User: An arginine sits in a loop of the target site, beside a cysteine and near a short helix bearing a valine. What holds a minibinder there? The target is a killer toxin Kp4 domain-containing protein from Heterodermia speciosa.

Target sequence: MHFTTATILSALAAVPLASGLGINCRGSSGCVGSSSTMRNLQSRMQGVPADAYFSNGEQIICNEHQICVFFQSISGVKRQSAAQLGLNDLVAHGCNICGSDPTEPGNDVSKGQLTVNWVSQTHPTWGYVAD

Starting binder: MKTFKVPKEMTKKEKIKLLKEAYKDYKKEIKNIPKKNLKQIDILLQYIKGLIKDLEEADSDDEGESPEELAFLLKVVRELVKKAKKKAKKAAKQ

Backbone model:
């Protein structure tokens, strides 16, 4: 039974505070297979029109190794400049293949993130970047 | 070159130690391999550095990559280093 007083308090404190995860270089095991880097995606994003908007989960661009750029946990839409800023932040942070950058103040990806990660099926609205 | 044993459960400290030891060993193992044969290895070594930085900067309740994900990463790098060493050795004998 998970309703002991101490257990309930501990469980609530631990799980919600995964929201404390900030900018990071993590990704699925699929990231290991990429011979293309974050800088390739960063450069490709410059070719996406400045007036483009992206919804939550929309794959914006992908490399040829199923690594895609998309927003997670956002409400509404984001402009191209937000995706570019996210990639710039990830490169400056030192992420080489995959990672996540918060979209909101507070360095907390649970409140919105620009994600670069492996996906099982690619459907990039703005196409692929070559190695 | 070391074969790193990765337990099914690891603390954050243990993950950092594993990754740092693996990085150091792989860097040592590739010292004499021509850079043209190291592209994917170098990419993955930088990926490992990024993961180490994440873990060192993470809050205490952030567990990082699972042991299984780390084991896969280290296995892939190990196999690439083996291939690169074999290729370099073959070229030196021709």
């Amino acid at each position: 039974m998970h309703f002991t007083t101490a257990t309930i308090l501990s469980a609530l404190a631990a799980v919600p505070l995964a929201s404390g995860l900030g900018i990071n270089c993590r990704g699925s095991s699929g990231c290991v297979g990429s011979s293309s880097t974050m800088r390739n995606l960063q450069s490709r994003m410059q070719g996406v029109p400045a007036d483009a908007y992206f919804s939550n989960g929309e794959q914006i661009i992908c490399n040829e190794h199923q690594i895609c750029v998309f927003f997670q946990s956002i409400s509404g839409v984001k402009r191209q400049s937000a995706a570019q800023l996210g990639l710039n932040d990830l490169v400056a942070h030192g992420c080489n293949i995959c990672g996540s950058d918060p979209t909101e103040p507070g360095n907390d990806v649970s409140k919105g993130q620009l994600t670069v990660n492996w996906v099982s099926q690619t459907h990039p609205t703005w196409g692929y970047v070559a190695d | 070159m070391k074969t790193f044993k990765v337990p099914k459960e690891m603390t954050k400290k243990e993950k950092i130690k594993l990754l740092k030891e693996a990085y150091k060993d792989y860097k040592k193992e590739i010292k004499n391999i021509p850079k043209k044969n190291l592209k994917q290895i170098d990419i993955l070594l930088q990926y490992i550095k990024g993961l180490i930085k994440d873990l060192e900067e993470a809050d205490s309740d952030d567990e990082g990559e699972s042991p299984e994900e780390l084991a896969f990463l280290l296995k892939v790098v190990r196999e690439l280093v083996k291939k690169a060493k074999k290729k370099a050795k073959k070229a030196a004998k021709q």

Advisor: The structures and binding effects discussed here are all model predictions, with no experiment behind them. The binder's second helix lies along target Cys25, Val32, Ser35, His93 and Ile97. Its third helix also covers Val32, and the loop between them reaches target Arg26. Each mutant alters the binder and is compared with the template, the best design so far.

User: What comes of asparagine in place of Lys36, methionine in place of Leu44 and phenylalanine in place of Leu51?

Advisor: This mutant ranks higher and becomes the template. Leu44 touched target Val32, while the longer methionine also reaches Gly33 and Ile97. Position 51 gives up target Arg26 and just grazes Cys25, and position 36 makes no lasting contact. No one change can be credited.

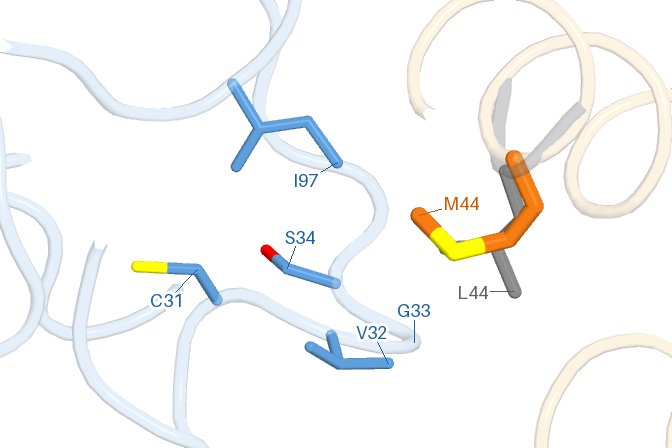
Methionine in place of Leu44 near target Val32, Gly33 and Ile97, with old side chains gray, new ones orange and target residues blue. Only one of the repeated predictions is pictured each time, with dashes for its possible hydrogen bonds; the text counts only contacts that most of the models share.

User: And alanine in place of Ile43, phenylalanine in place of Tyr47 and alanine in place of Ser66?

Advisor: The predicted effect is strongly negative, and no reliable complex emerges. Ile43 rested against target Ser35 and Ile97, so alanine may leave a hollow, though Tyr47 also loses its hydroxyl.

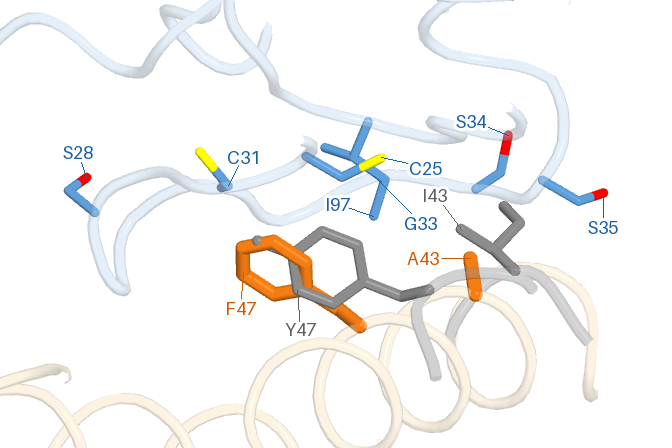
Phenylalanine at 47 and alanine at 43, near target Ser35 and Ile97.

User: Asparagine in place of Met44, leucine in place of Tyr47 and tyrosine in place of Glu63?

Advisor: The mutant is far less likely to bind, by the model, which cannot place it with confidence. Met44 and Tyr47 both covered target Val32 and Ile97. A polar amide and a smaller leucine probably shield these greasy residues poorly.

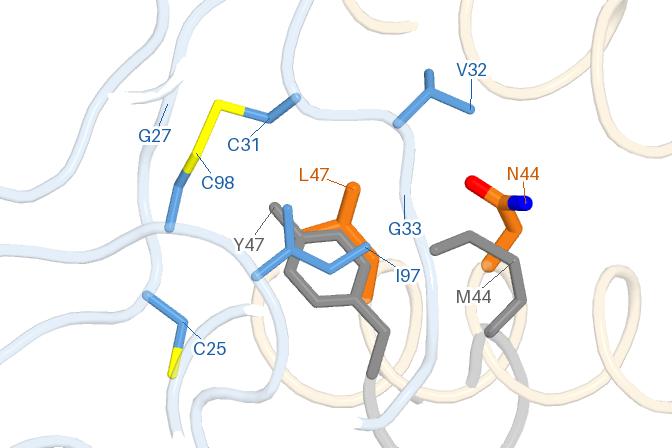
Leucine at 47 and asparagine at 44, near target Val32 and Ile97.

User: What about threonine in place of Ser66?

Advisor: That is predicted to be advantageous and is carried forward. Either residue only brushes target Arg26, so contacts do not explain the gain. The branched side chain might steady the binder's loop.

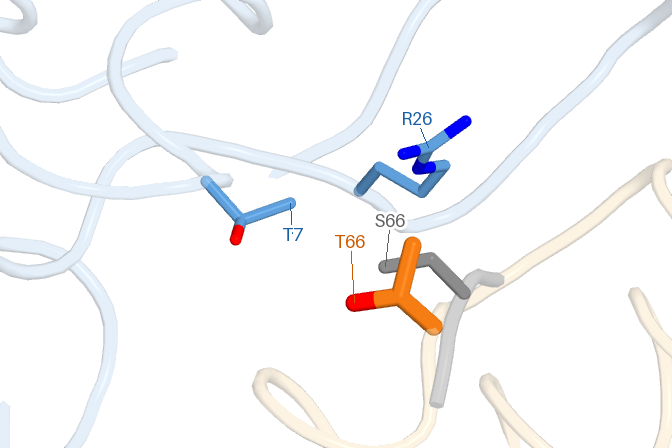
Threonine in place of Ser66, near target Arg26.

User: Alanine in place of Tyr47, aspartate in place of Glu69 and tryptophan in place of Phe72?

Advisor: This ranks far lower, with no dependable pose. Alanine removes the ring against target Val32 and Ile97, aspartate shortens the acid that paired with Arg26, and tryptophan may crowd Ser29 and Val32. Any could be responsible.

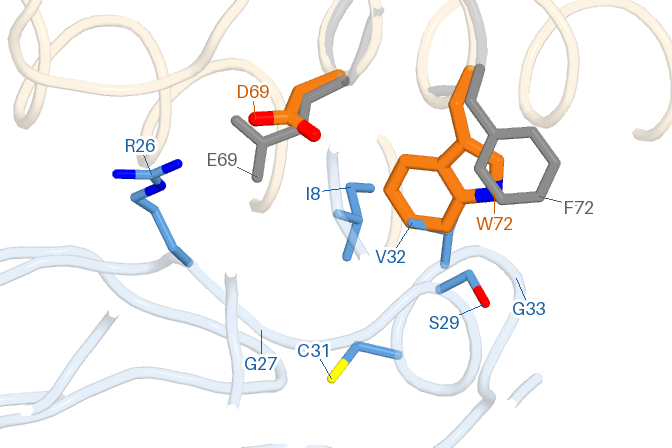
Tryptophan at 72 and aspartate at 69, overlaid on the template's pose near target Arg26, Ser29 and Val32.

User: How about lysine in place of Tyr47, histidine in place of Phe51 and tyrosine in place of Phe72?

Advisor: Together they are predicted to be very damaging, leaving the binder's position uncertain. All add polarity, and lysine would bring a charge against target Val32 and Ile97, which may be costly to bury.

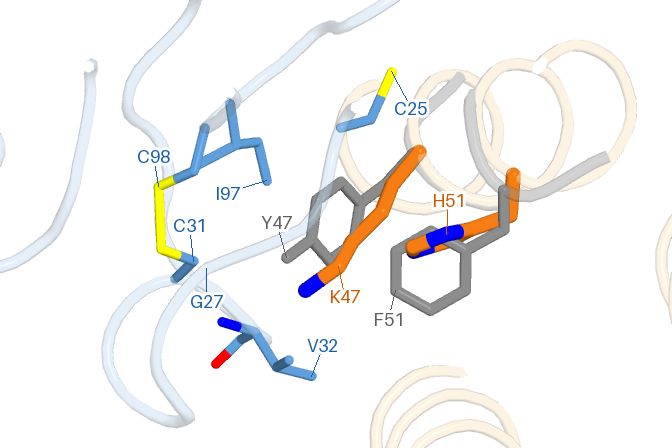
Lysine at 47 and histidine at 51, overlaid on the template's pose near target Cys25 and Ile97.

User: Suppose lysine in place of Tyr47 comes with valine in place of Glu65 and glutamate in place of Lys86.

Advisor: The predicted effect is again strongly negative, without a trustworthy complex. The recurring lysine is suspect, but Glu65 also lay against target Arg26, where valine offers no complementary charge. Lys86 had no stable contact.

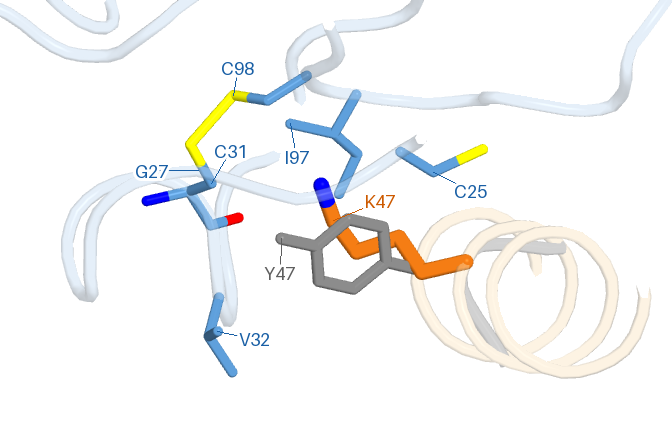
Lysine in place of Tyr47, overlaid on the template's pose near target Val32 and Ile97.

User: Valine in place of Gly50, phenylalanine in place of Glu63 and tyrosine in place of Glu65?

Advisor: The mutant ranks much lower and finds no convincing pose. Gly50 sat just within reach of target Cys25 and Gly94, perhaps leaving no room for valine. The aromatics also strip negative charge from the loop beside Arg26.

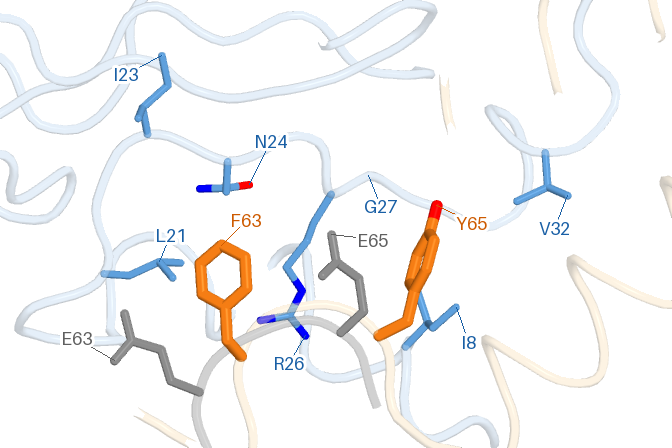
Tyrosine at 65 and phenylalanine at 63, overlaid on the template's pose near target Leu21 and Arg26.

User: Arginine in place of Glu68, tyrosine in place of Glu69 and methionine in place of Leu73?

Advisor: By the model, binding is far less likely, and the docking is unresolved. Tyrosine cannot reproduce Glu69's salt bridge to target Arg26, a plausible cause. Leu73 only skimmed Val32, and Glu68 had no regular partner.

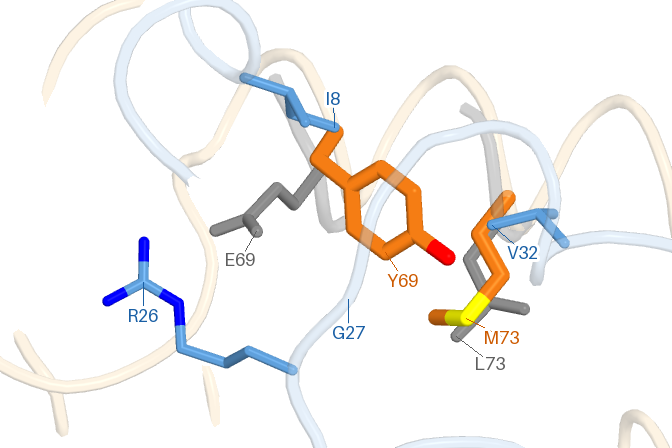
Tyrosine at 69 and methionine at 73, overlaid on the template's pose near target Arg26 and Val32.

User: What of glutamine in place of Glu65 and tyrosine in place of Glu68?

Advisor: The pair ranks lower. Glutamine still leans on target Arg26, and Tyr68 finds no partner. Elsewhere, binder Gln40 shifts from target Gly33 to Ser34 and Ser35, and binder Met44 leaves Gly33. Removing acids may weaken the attraction to Arg26.

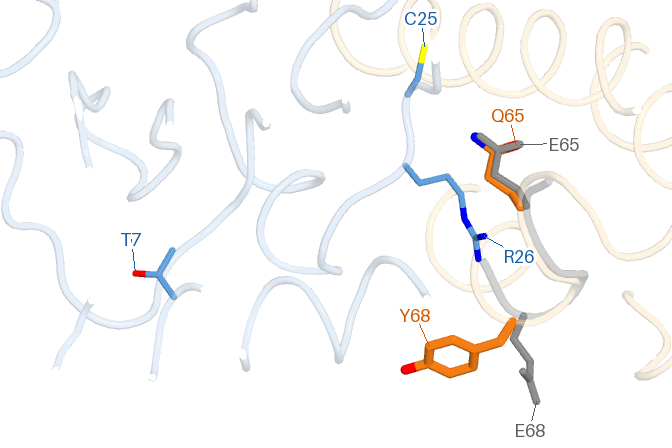
Glutamine at 65 and tyrosine at 68, near target Arg26.

User: Arginine in place of Glu57 and leucine in place of Phe72?

Advisor: The predicted effect is negative. Leucine keeps target Val32 but loses Ser29, suggesting that the ring's breadth helps. Arginine also gives up Glu57's faint contact with target Ile23 and His93.

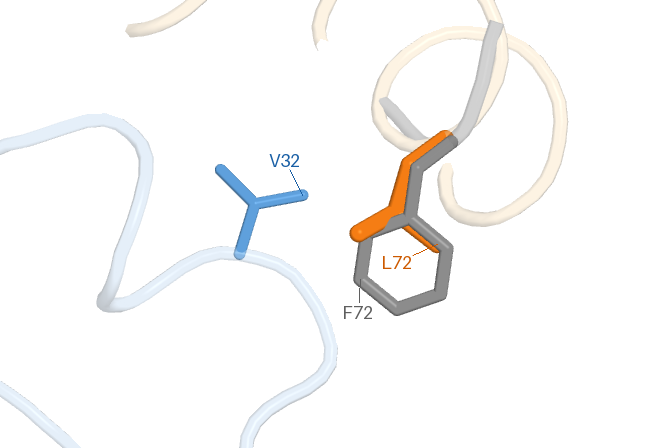
Leucine in place of Phe72 near target Val32, with the old binder overlaid on the new pose.

User: Glutamine in place of Ile43, serine in place of Glu69 and lysine in place of Phe72?

Advisor: These are predicted to be severely damaging, and no credible pose results. Polar side chains replace the hydrophobic ones on target Ile97 and Val32, and serine cannot form the salt bridge to Arg26. Their shares of the loss are unknown.

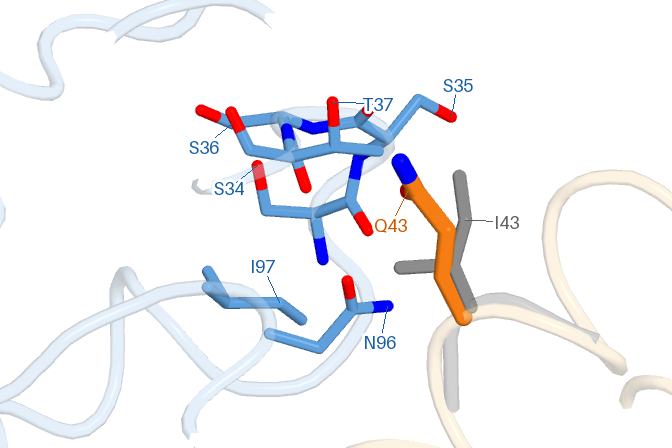
Glutamine in place of Ile43, overlaid on the template's pose near target Ser35, Thr37 and Ile97.

User: Phenylalanine in place of Ile43, arginine in place of Glu65 and lysine in place of Glu69?

Advisor: This mutant ranks far below the template and cannot be positioned reliably. The new positive charges probably repel target Arg26, and phenylalanine may be too bulky for Ile43's niche among target Ser35, Thr37 and Ile97.

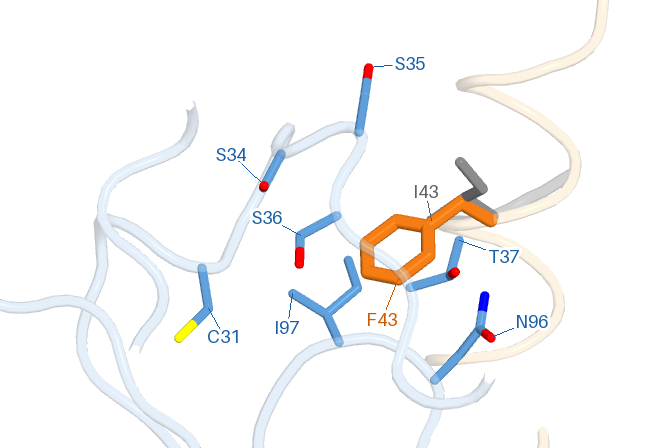
Phenylalanine in place of Ile43, overlaid on the template's pose near target Ser35, Thr37 and Ile97.

User: Valine in place of Thr3 and leucine in place of Met44?

Advisor: This mutant is much more likely to bind, by the model, and becomes the template. The restored leucine touches only target Val32, dropping Gly33 and Ile97, and binder Gln40 loses its hydrogen bond to Gly33. Position 3 stays off the interface. The contacts leave this gain unexplained, though they show that touching more residues need not be better.

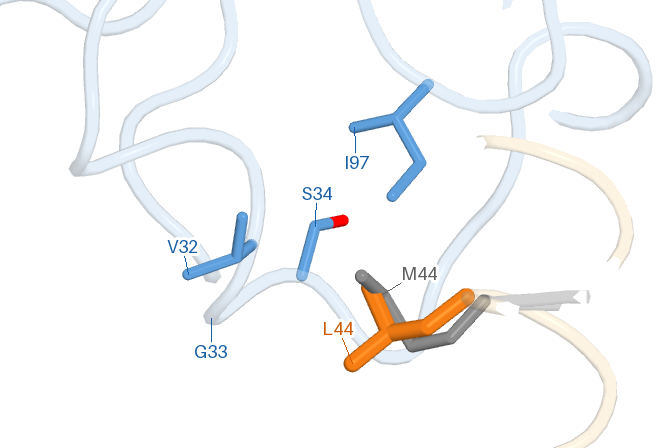
Leucine in place of Met44, near target Val32, Gly33 and Ile97.

User: Lysine in place of Glu79?

Advisor: It is predicted to be tolerated, ranking about level, so the template stays. Neither residue engages the target consistently, which fits the indifference to charge.

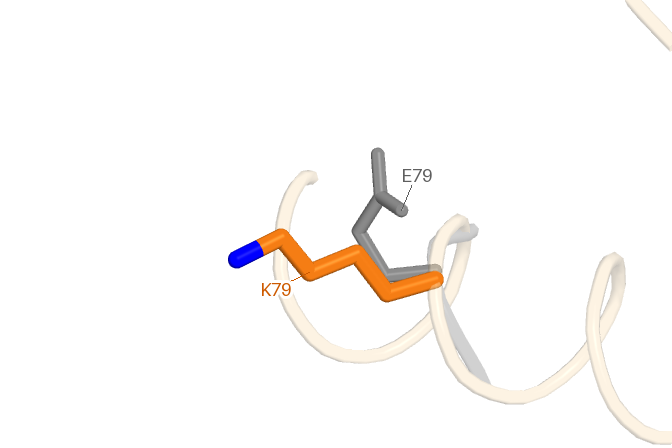
Lysine in place of Glu79, with no target residue close enough to draw.

User: Arginine in place of Lys39, lysine in place of Gln40 and histidine in place of Tyr47?

Advisor: The predicted effect is positive, and all are carried forward. Arg39 hydrogen-bonds to the backbone of target Ser35, which Lys39 only grazed. Lys40 bonds to the backbone of Val32 and Gly33, where glutamine used Val32 and Ser34. Histidine keeps Ile97 but loses the contacts with target Cys25 and Cys31 that tyrosine had by now, including a backbone hydrogen bond to Cys25. Basic side chains suit exposed carbonyls and may offset that loss.

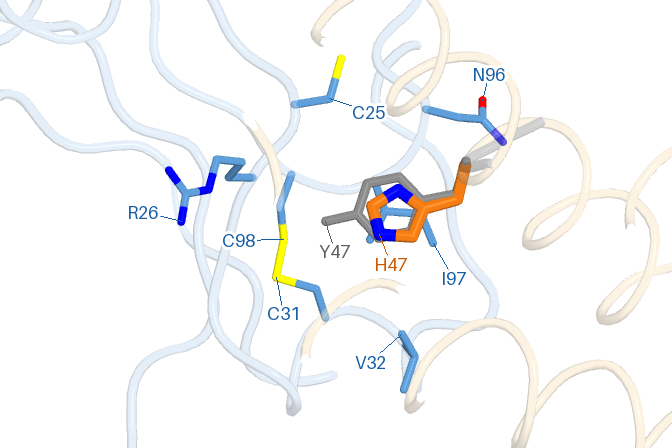
Histidine in place of Tyr47, near target Cys25, Cys31 and Ile97.

User: Isoleucine in place of Leu44 and asparagine in place of Phe72?

Advisor: The mutant ranks far lower. Isoleucine still meets target Val32, but asparagine loses both Ser29 and Val32. Binder Lys40 also lets go of the Val32 backbone and Ser34. The missing ring is the likelier cause, though it is not isolated.

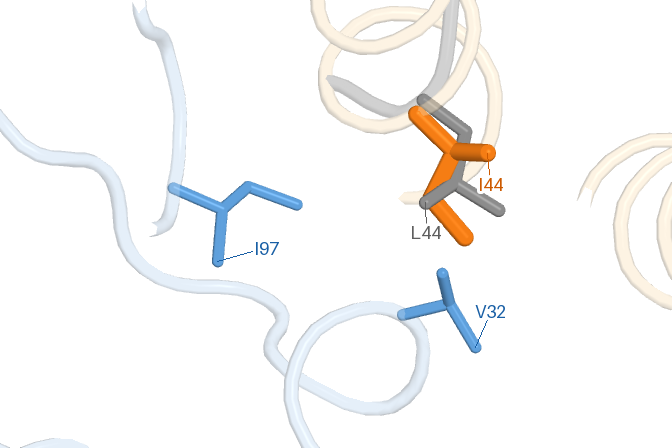
Isoleucine in place of Leu44, near target Val32 and Ile97.

User: Tyrosine in place of Arg39, glutamine in place of Lys53 and lysine in place of Asp54?

Advisor: They are predicted to be highly damaging, with no well-defined complex. Asp54 hydrogen-bonded to target His93 and the backbone of Cys25, and lysine cannot accept such bonds. Arg39's link to Ser35 and Lys53's contact with His93 are also at stake.

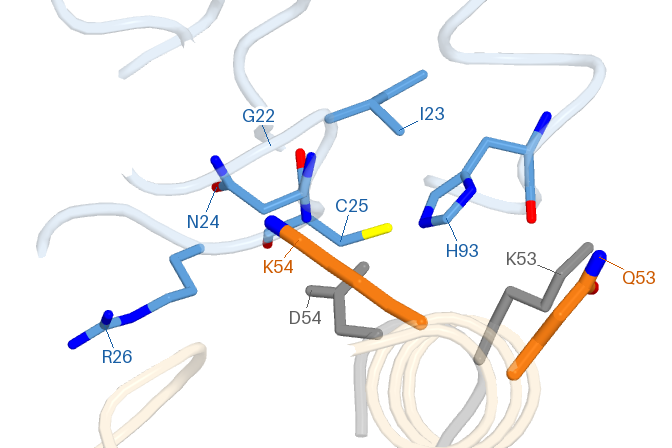
Lysine at 54 and glutamine at 53, overlaid on the template's pose near target Cys25 and His93.

User: Aspartate in place of Lys53 and tyrosine in place of Glu65?

Advisor: Binding is much less likely, by the model, and the pose is uncertain. Aspartate lacks the long chain that lay along target His93, and tyrosine removes an acid beside Arg26. Either could matter.

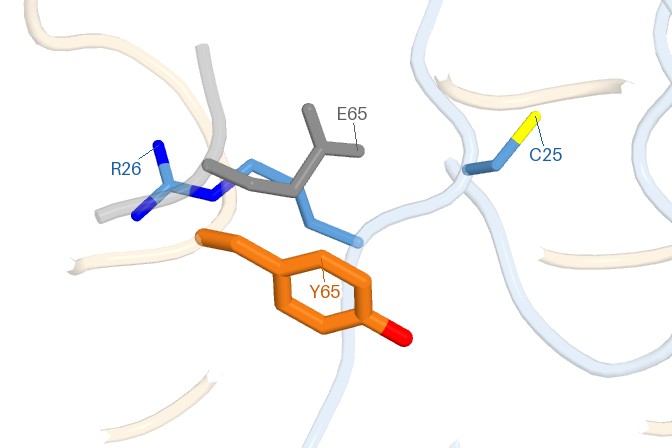
Tyrosine in place of Glu65, overlaid on the template's pose near target Cys25 and Arg26.

User: Which design comes out best?

Advisor: The current template ranks far above the start, with a confidently predicted interface. It carries Val3, Asn36, Arg39, Lys40, His47, Phe51 and Thr66, with Leu44 restored.

Best design: MKVFKVPKEMTKKEKIKLLKEAYKDYKKEIKNIPKNNLRKIDILLQHIKGFIKDLEEADSDDEGETPEELAFLLKVVRELVKKAKKKAKKAAKQ

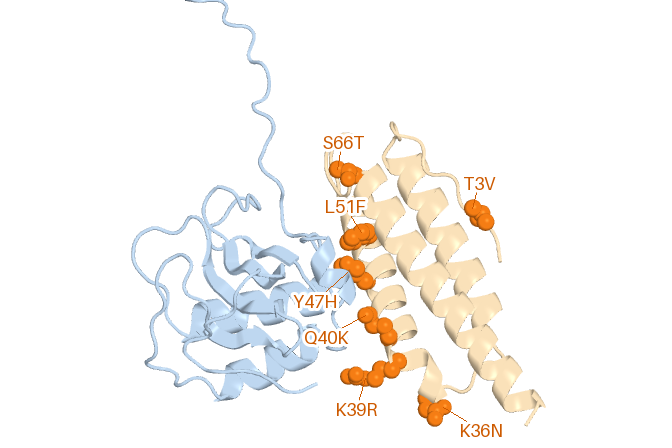
The whole complex, with the target pale blue, the binder pale orange and side chains differing from the start as orange spheres.

User: What does this target want from a binder?

Advisor: The predictions favor hydrophobic cover for target Val32 and Ile97: binder Leu44 and Phe72 on the former, and Ile43 and a ring at 47, histidine or tyrosine, on the latter. They favor Glu65 and Glu69 beside target Arg26, Asp54 bonding to target Cys25 and His93, and Lys53 along His93. Long basic side chains at binder 39 and 40 suit the target backbone from Val32 to Ser35, and threonine is preferred to serine at binder 66.

They argue against removing or reversing the binder's negative charge near target Arg26, shrinking Phe72, replacing Ile43, putting lysine at 47 or adding bulk at Gly50. Most of these changes come in combinations, so each warning remains an inference.